Student: The target is a DUF2442 domain-containing protein from Pseudomonadota: MRDVIPLPGYRLAVRFHDGTAGTVDMAAMITAPTAGVFARLRDPAEFARVHVLYGVVTWPGEIDLAPDAMHDALAATGEWVLAA

The starting antibody Fv, numbered sequentially along each chain, is: VH: EVQLVESGGGLVQPGGSLKLSCAASGFTFSDDWMNWVRQAPGKGLEWVARINNPDQSYDTYYADSVKDRFTISRDDSKNTAYLQMNNLKTEDTAVYYCARDNVYTGLPLDYWGQGTLVTVSS VL: QTVVTQEPSLTVSPGGTVTLTCGSSTGADDYIVGVNWVQQKPGQAPRGLIGSTDTRISGTPARFSGSLLGGKAALTLSGVQPEDEAEYYCLLWSFSSRVFGGGTKLTVL

In silico complex, binder last:
């Protein structure tokens, strides 16, 4: 993982070192009752603190997204929509 | 109320240097990314530089036209962004605006200053 | 080396509808992060209108809408008002750089 930019609506723009790039849509997952640790990211100020740590999309408090699943989804369609 | 106020513009000879300031108020400055955009007289807008917030390691990015001559910086304790311009050329003559990227909404360049004029002329 | 192309000028009658377009020389991947639209009236500082392709910035009238149409970004003004006469710039931004189009001068007659 090379870059991440928070977008409106609980979305991210991401780019991998191999040039694979696209969007991650977290809205359904974050707002679901089953969001677990991700529920904290409903606060826009917390969501905006996303960054890359050791090549992984990460938020403070050890919240992160699986880089291999993200890469596969983006390589296939250019988008990763996280389900509730 | 969000306010951005640029200062430090003026008349300078080719080869000279100038440092611009952008004083910010009405928002949490350290959360947002800051940009400089310029407009030559009678011309369109040209993005010049961006500096990210601390969470993004203060990363800096430059347009090719100013790379290695201009340096963007910020002092979060003073709520101020800067543009150090070295080796100025006549084609650098423009009004220089600062503008913020709103991190909470994810919307870049949502608020702009009123600009400061830089004239590079012999 | 990305070049962003906009119509140099357009004319619309008050109450009419006009669509401004924003094309990239390097193709569809330039729209991944998003497109911004900026308004500038004569003698004034620029003002942000639309970010992330279709999201109105606070204070932008509802008659302004953004979209992707036919591989280009688009700004549509519905019910145009005389005060909408201005220059409109689109901005394509990538992870590391930002490129403005040349601007469209909108005349309201």
């Amino acid at each position: 993982m090379r870059d991440v930019i928070p977008l409106p609506g609980y979305r991210l723009a991401v780019r991998f070192h191999d040039g694979t790039a696209g969007t991650v849509d977290m809205a359904a997952m974050i707002t679901a009752p089953t969001a677990g640790v991700f529920a904290r990211l409903r606060d826009p100020a917390e969501f905006a603190r996303v960054h890359v740590l050791y090549g992984v999309v990460t938020w403070p408090g050890e919240i992160d997204l699986a880089p291999d699943a993200m890469h596969d989804a983006l390589a296939a369609t250019g988008e990763w929509v996280l389900a509730a | 109320e969000v306010q951005l106020v640029e200062s430090g513009g003026g008349l300078v000879q080719p080869g000279g240097s100038l440092k611009l300031s952008c004083a910010a108020s009405g928002f949490t400055f350290s959360d947002d990314w800051m940009n400089w955009v310029r407009q030559a007289p009678g011309k369109g807008l040209e993005w010049v530089a961006r500096i990210n917030n601390p969470d993004q390691s203060y990363d800096t990015y430059y347009a090719d036209s100013v790379k290695d001559r201009f340096t963007i910086s910020r002092d979060d304790s003073k709520n101020t962004a800067y543009l150090q311009m070295n080796n100025l050329k006549t084609e650098d003559t423009a009004v220089y605006y600062c503008a913020r990227d709103n991190v909470y909404t994810g919307l870049p360049l949502d608020y702009w200053g009123q600009g400061t004029l830089v004239t590079v002329s012999s | 080396q990305t070049v962003v192309t906009q119509e140099p000028s357009l004319t619309v009658s008050p109450g009419g509808t006009v669509t401004l377009t924003c094309g990239s020389s390097t193709g569809a991947d330039d729209y991944i992060v998003g497109v911004n639209w900026v308004q500038q009236k004569p003698g004034q500082a620029p003002r942000g209108l639309i970010g992330s392709t279709d999201t109105r910035i606070s204070g932008t009238p509802a008659r302004f809408s953004g979209s992707l149409l036919g591989g280009k970004a688009a700004l549509t003004l519905s019910g145009v008002q005389p005060e909408d006469e201005a220059e409109y710039y689109c901005l394509l931004w990538s992870f590391s750089s930002r490129v403005f189009g040349g601007g469209t001068k909108l005349t309201v007659l």

All structures and binding outcomes here are computed predictions, not measurements. What does VL S94W do?

Tutor: VL S94 only grazes target I5. The mutation is computed to be neutral, so the start remains the working design. The tryptophan finds no lasting partner, which may explain why its bulk adds nothing.

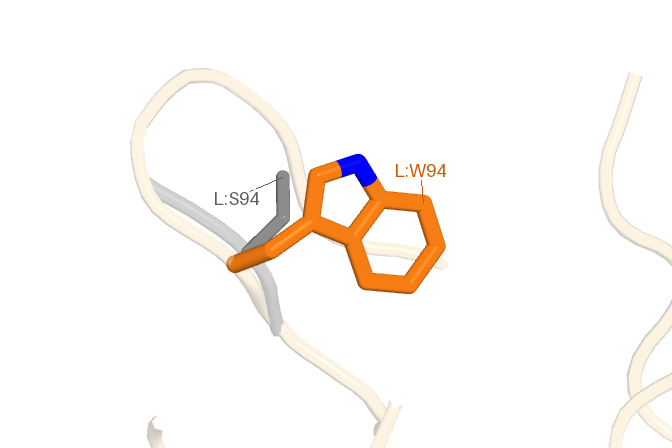
VL S94W, with the old side chain gray and the new orange; target residues, blue in close-ups, are too distant to appear. Here and below, any dashes link polar atoms that lie close in one sampled model; the description keeps to bonds found in a majority of the models.

Student: What about VH D101S + VL F95I?

Tutor: VH D101 makes no stable target contact, while VL F95 lies against target D3, I5, A13, V14 and R15. The pair is computed to be strongly unfavorable. No reliable bound arrangement emerges, so the cause is unclear.

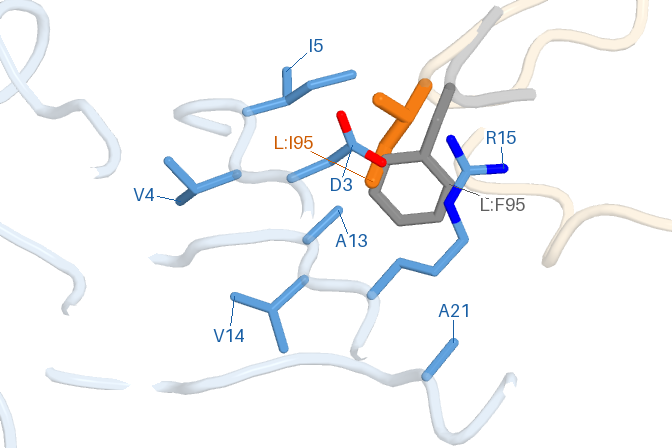
VL F95I beside target D3, I5, A13, V14 and R15.

Student: And VH Y104P?

Tutor: VH Y104 rests on A45 in a target helix. Proline is computed to be favorable and enters the working design. It brushes target P44, A45 and A48, while VH V103 loses target A48. These lighter contacts don't explain the gain.

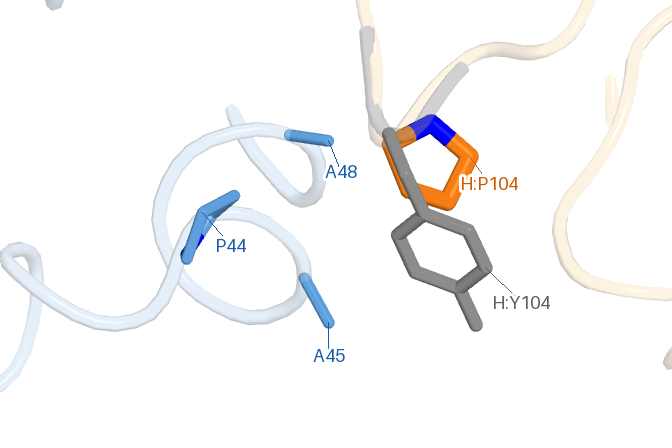
VH Y104P near target P44, A45 and A48.

Student: How does VH P104Y + VL Y31E + VL T55V compare?

Tutor: The proline has only those light contacts, and neither VL residue engages the target steadily. Computed to be favorable, this mutant becomes the working design. VH Y104 meets target A45 and A48, and VL V55 meets target P8, while VL E31 has no steady partner. VH Q56 gains a hydrogen bond to the target V4 backbone, and VH V103 and L107 settle against target A48 and P8, though VL I32 and V33 lose contacts. Valine plausibly suits the nonpolar proline ring better than threonine, but its contribution isn't isolated.

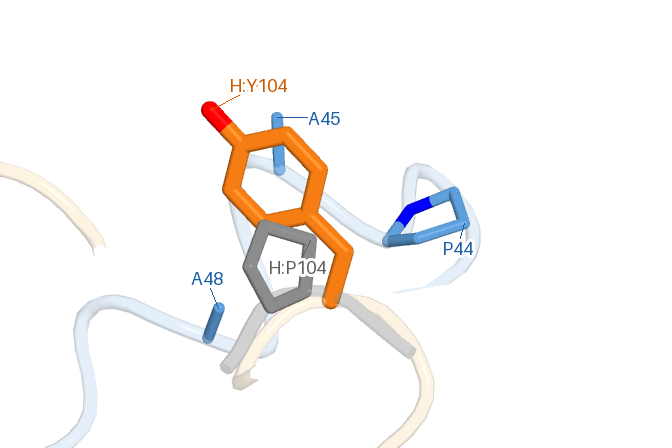
VH P104Y near target P44, A45 and A48.

Student: What happens with VH Y104I + VL E31Y + VL F95I?

Tutor: VH Y104 touches target A45 and A48, VL E31 is unengaged, and VL F95 covers the target strands around I5 and A13. The combination is computed to be unfavorable. VL I95 reaches the same residues, VH I104 meets target P44 and A45, and VL Y31 stays free. VL gains contacts with target L7 and R15, but VH loses its V4 hydrogen bond and packing at A48 and P8, perhaps the greater cost.

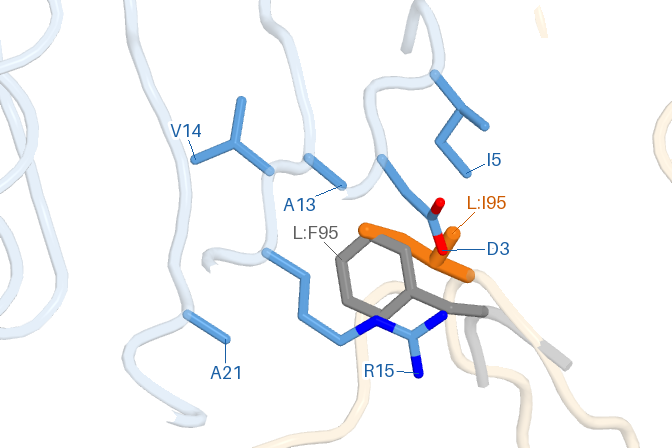
VL F95I against target D3, I5, A13, V14 and R15.

Student: And VH T105S + VL F95Y?

Tutor: VH T105 skims target L7 and P8, and VL F95 occupies its strand patch. Though conservative, these mutations together are computed to be highly unfavorable, with no dependable placement on the target. Burying tyrosine's hydroxyl could be costly, but either change may be responsible.

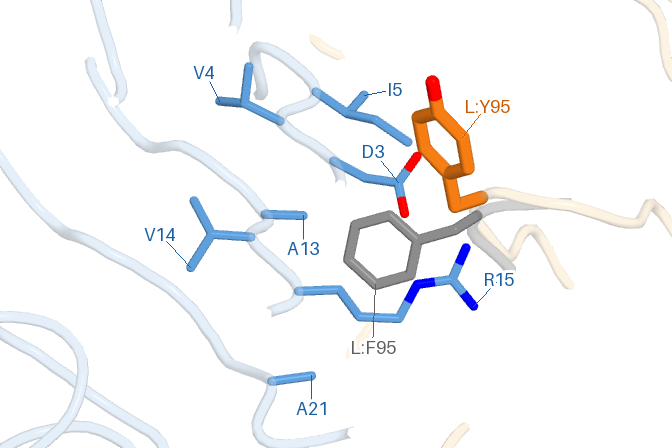
VL F95Y, overlaid on the earlier pose, with target D3, I5, A13, V14 and R15.

Student: What does VH W33Y do alone?

Tutor: VH W33 sits against target I5. Tyrosine is computed to be strongly unfavorable. It loses I5 and only brushes target P6, suggesting that the larger indole ring is needed to reach and cover that hydrophobic side chain.

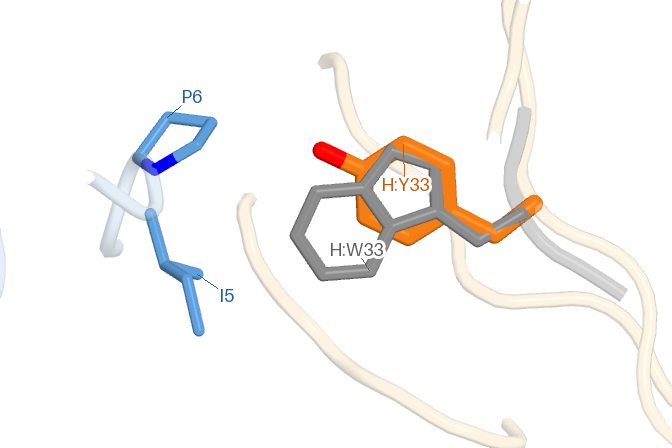
VH W33Y beside target I5 and P6.

Student: How about VH V103M + VH Y104W + VL F95T?

Tutor: VH V103 and Y104 share target A48, Y104 also touches A45, and VL F95 covers the strands. This mutant is computed to be very unfavorable and has no trustworthy bound structure. Crowding at the helix and lost aromatic packing are both possible causes.

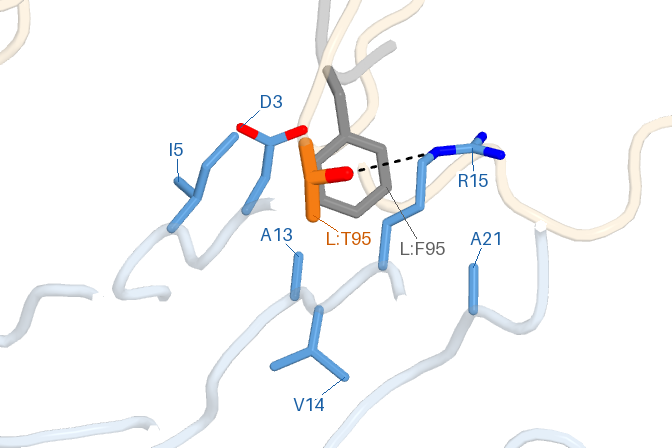
VL F95T with target D3, I5, A13, V14 and R15.

Student: And VH Q56P + VH G106Y + VL F95R?

Tutor: VH Q56 hydrogen-bonds to the target backbone at V4 and V50, VH G106 grazes target P6, L7 and P8, and VL F95 holds its patch. The result is computed to be strongly unfavorable. The complex is too uncertain to interpret, though proline cannot donate glutamine's hydrogen bonds, and arginine would bring positive charge near target R15.

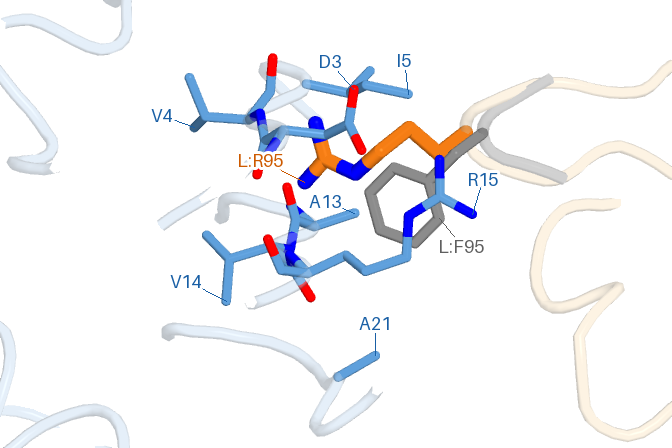
VL F95R, overlaid on the earlier pose, with target D3, I5, A13, V14 and R15.

Student: What of VH T105E + VH L109F + VL S97N?

Tutor: VH T105 lightly touches target L7 and P8, and the others have no persistent target partner. Together the mutations are computed to be highly unfavorable, leaving no convincing pose. Such sparse original contacts don't explain it; altered loop shape might.

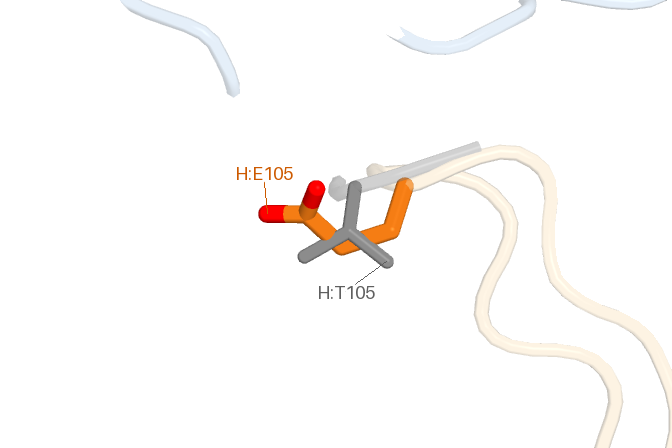
VH T105E, with no target residue near enough to draw.

Student: What does VH G106F do?

Tutor: The glycine just reaches target P6, L7 and P8. Phenylalanine is computed to be unfavorable. It presses against those residues and target P44, F47 and A48, while VH Y104 loses A48. The ring may displace its neighbor, or the loop may need glycine's flexibility. Broader contact need not improve predicted binding.

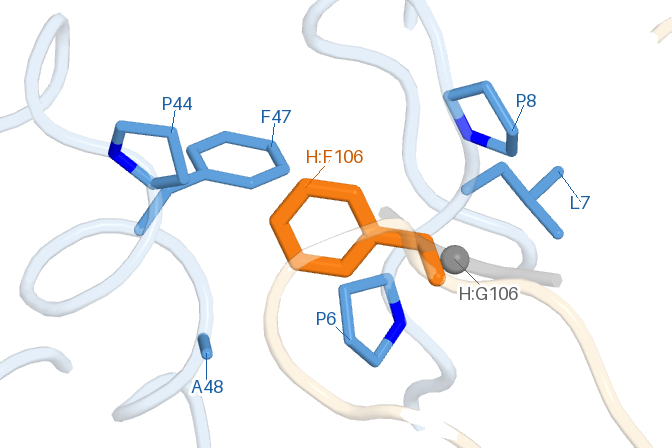
VH G106F among target P6, L7, P8, P44, F47 and A48.

Student: And VH P54K + VH Y104A?

Tutor: VH P54 has no regular target contact, and VH Y104 leans on target A45 and A48. This pair is computed to be favorable, and both join the working design. VH K54 stays unengaged, VH A104 skims target P44, A45 and A48, and VL S52 loses its hydrogen bond to target R11. As with proline earlier, a compact residue may fit beside the helix more easily, although the lysine could also contribute.

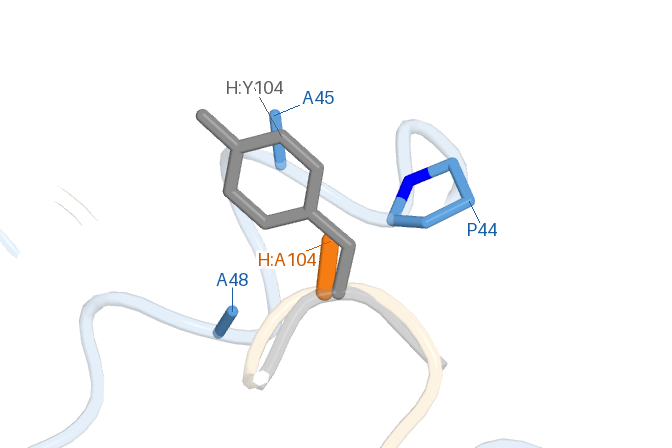
VH Y104A near target P44, A45 and A48.

Student: How does VH W33R + VH V103I + VH A104R fare?

Tutor: VH W33 covers target I5, VH V103 meets target A48, and VH A104 brushes the helix. The mutant is computed to be very unfavorable. VH I103 keeps A48 and VH R104 reaches A45, but VH R33 scarcely meets target I5 and P6. VL W93 also loses I5, and VH Q56 its bond to target V50. Uncovering I5 is a likely cause, consistent with VH W33Y.

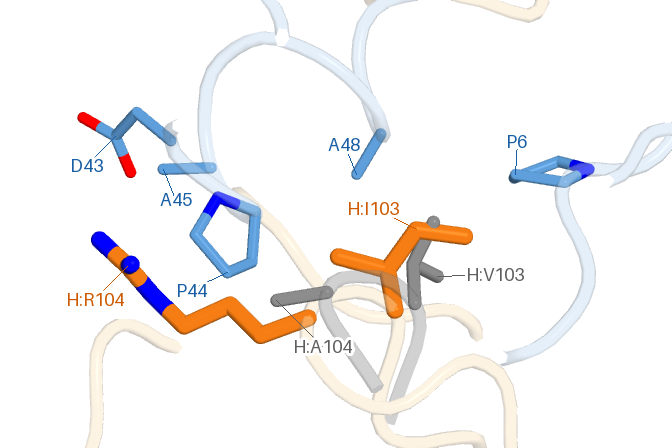
VH V103I + VH A104R near target P44, A45 and A48.

Student: What about VH G106I + VH L107Y + VL E31Q?

Tutor: VH G106 skims target P6 to P8, VH L107 rests on P8, and in this working design VL E31 forms a salt bridge with target R15. These changes are computed to be strongly unfavorable. VH I106 lies along P6 to P8, VH Y107 disengages, and VL Q31 only grazes target R15, G19 and A21. Contacts appear at target H51 and A45, but the V4 hydrogen bond goes. Lost charge pairing, lost leucine packing and crowding could each matter.

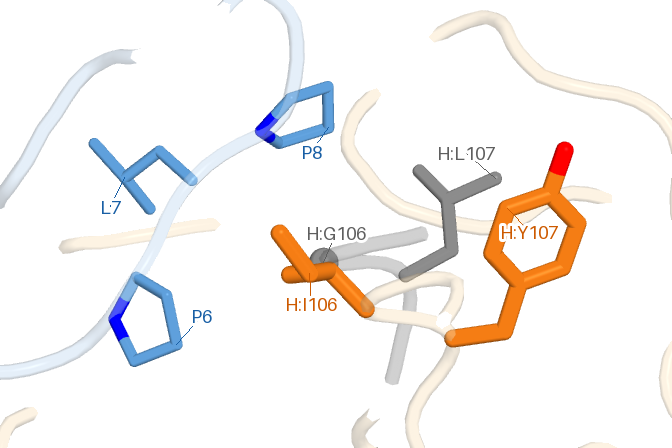
VH G106I + VH L107Y beside target P6, L7 and P8.

Student: And VL E31Y alone?

Tutor: VL E31 pairs with target R15. Replacing it is computed to be highly unfavorable. The tyrosine finds no steady partner, and VH Q56 loses its bond to target V4, although VL I32 regains target A21 and G22, and VL V33 regains I5. This isolates the glutamate's value here, probably through attraction to the arginine.

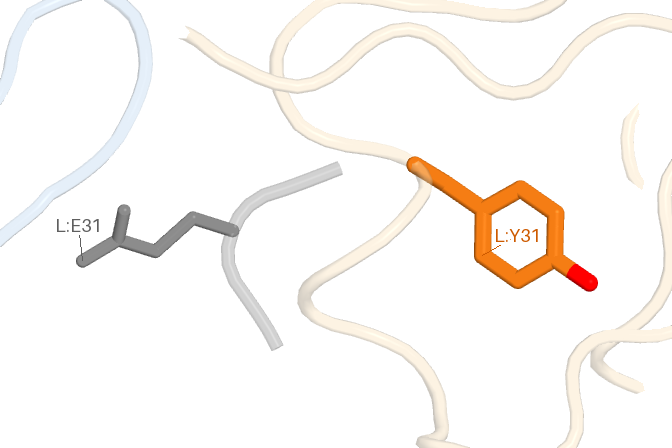
VL E31Y, with the old binder overlaid on the new pose and no target residue near enough to draw.

Student: Which design ranks highest overall?

Tutor: The working design with VH P54K + VH Y104A + VL Y31E + VL T55V is computed to be far more favorable than the start, with a confidently modelled interface: VH: EVQLVESGGGLVQPGGSLKLSCAASGFTFSDDWMNWVRQAPGKGLEWVARINNKDQSYDTYYADSVKDRFTISRDDSKNTAYLQMNNLKTEDTAVYYCARDNVATGLPLDYWGQGTLVTVSS VL: QTVVTQEPSLTVSPGGTVTLTCGSSTGADDEIVGVNWVQQKPGQAPRGLIGSTDVRISGTPARFSGSLLGGKAALTLSGVQPEDEAEYYCLLWSFSSRVFGGGTKLTVL

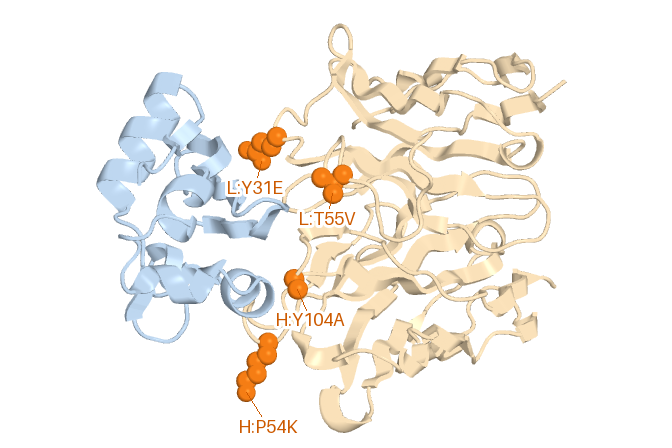
The final complex, with the target pale blue, the binder pale orange and side chains differing from the start as orange spheres.

Student: What does this target want from a binder?

Tutor: The predictions favor hydrophobic cover over its strands: tryptophans at VH 33 and VL 93 on target I5, and aliphatic VH L107 and VL V55 on target P8. Phenylalanine seems preferred at VL 95, though it is never changed alone. Around these, they favor acidic VL E31 and VH D55 opposite target R15 and R49, and the VH Q56 amide bonding to the target backbone. At the helix, VH V103 covers target A48, and a small residue suffices at VH 104. They disfavor replacing VH W33, removing the charge at VL 31, and putting bulk in place of VH G106.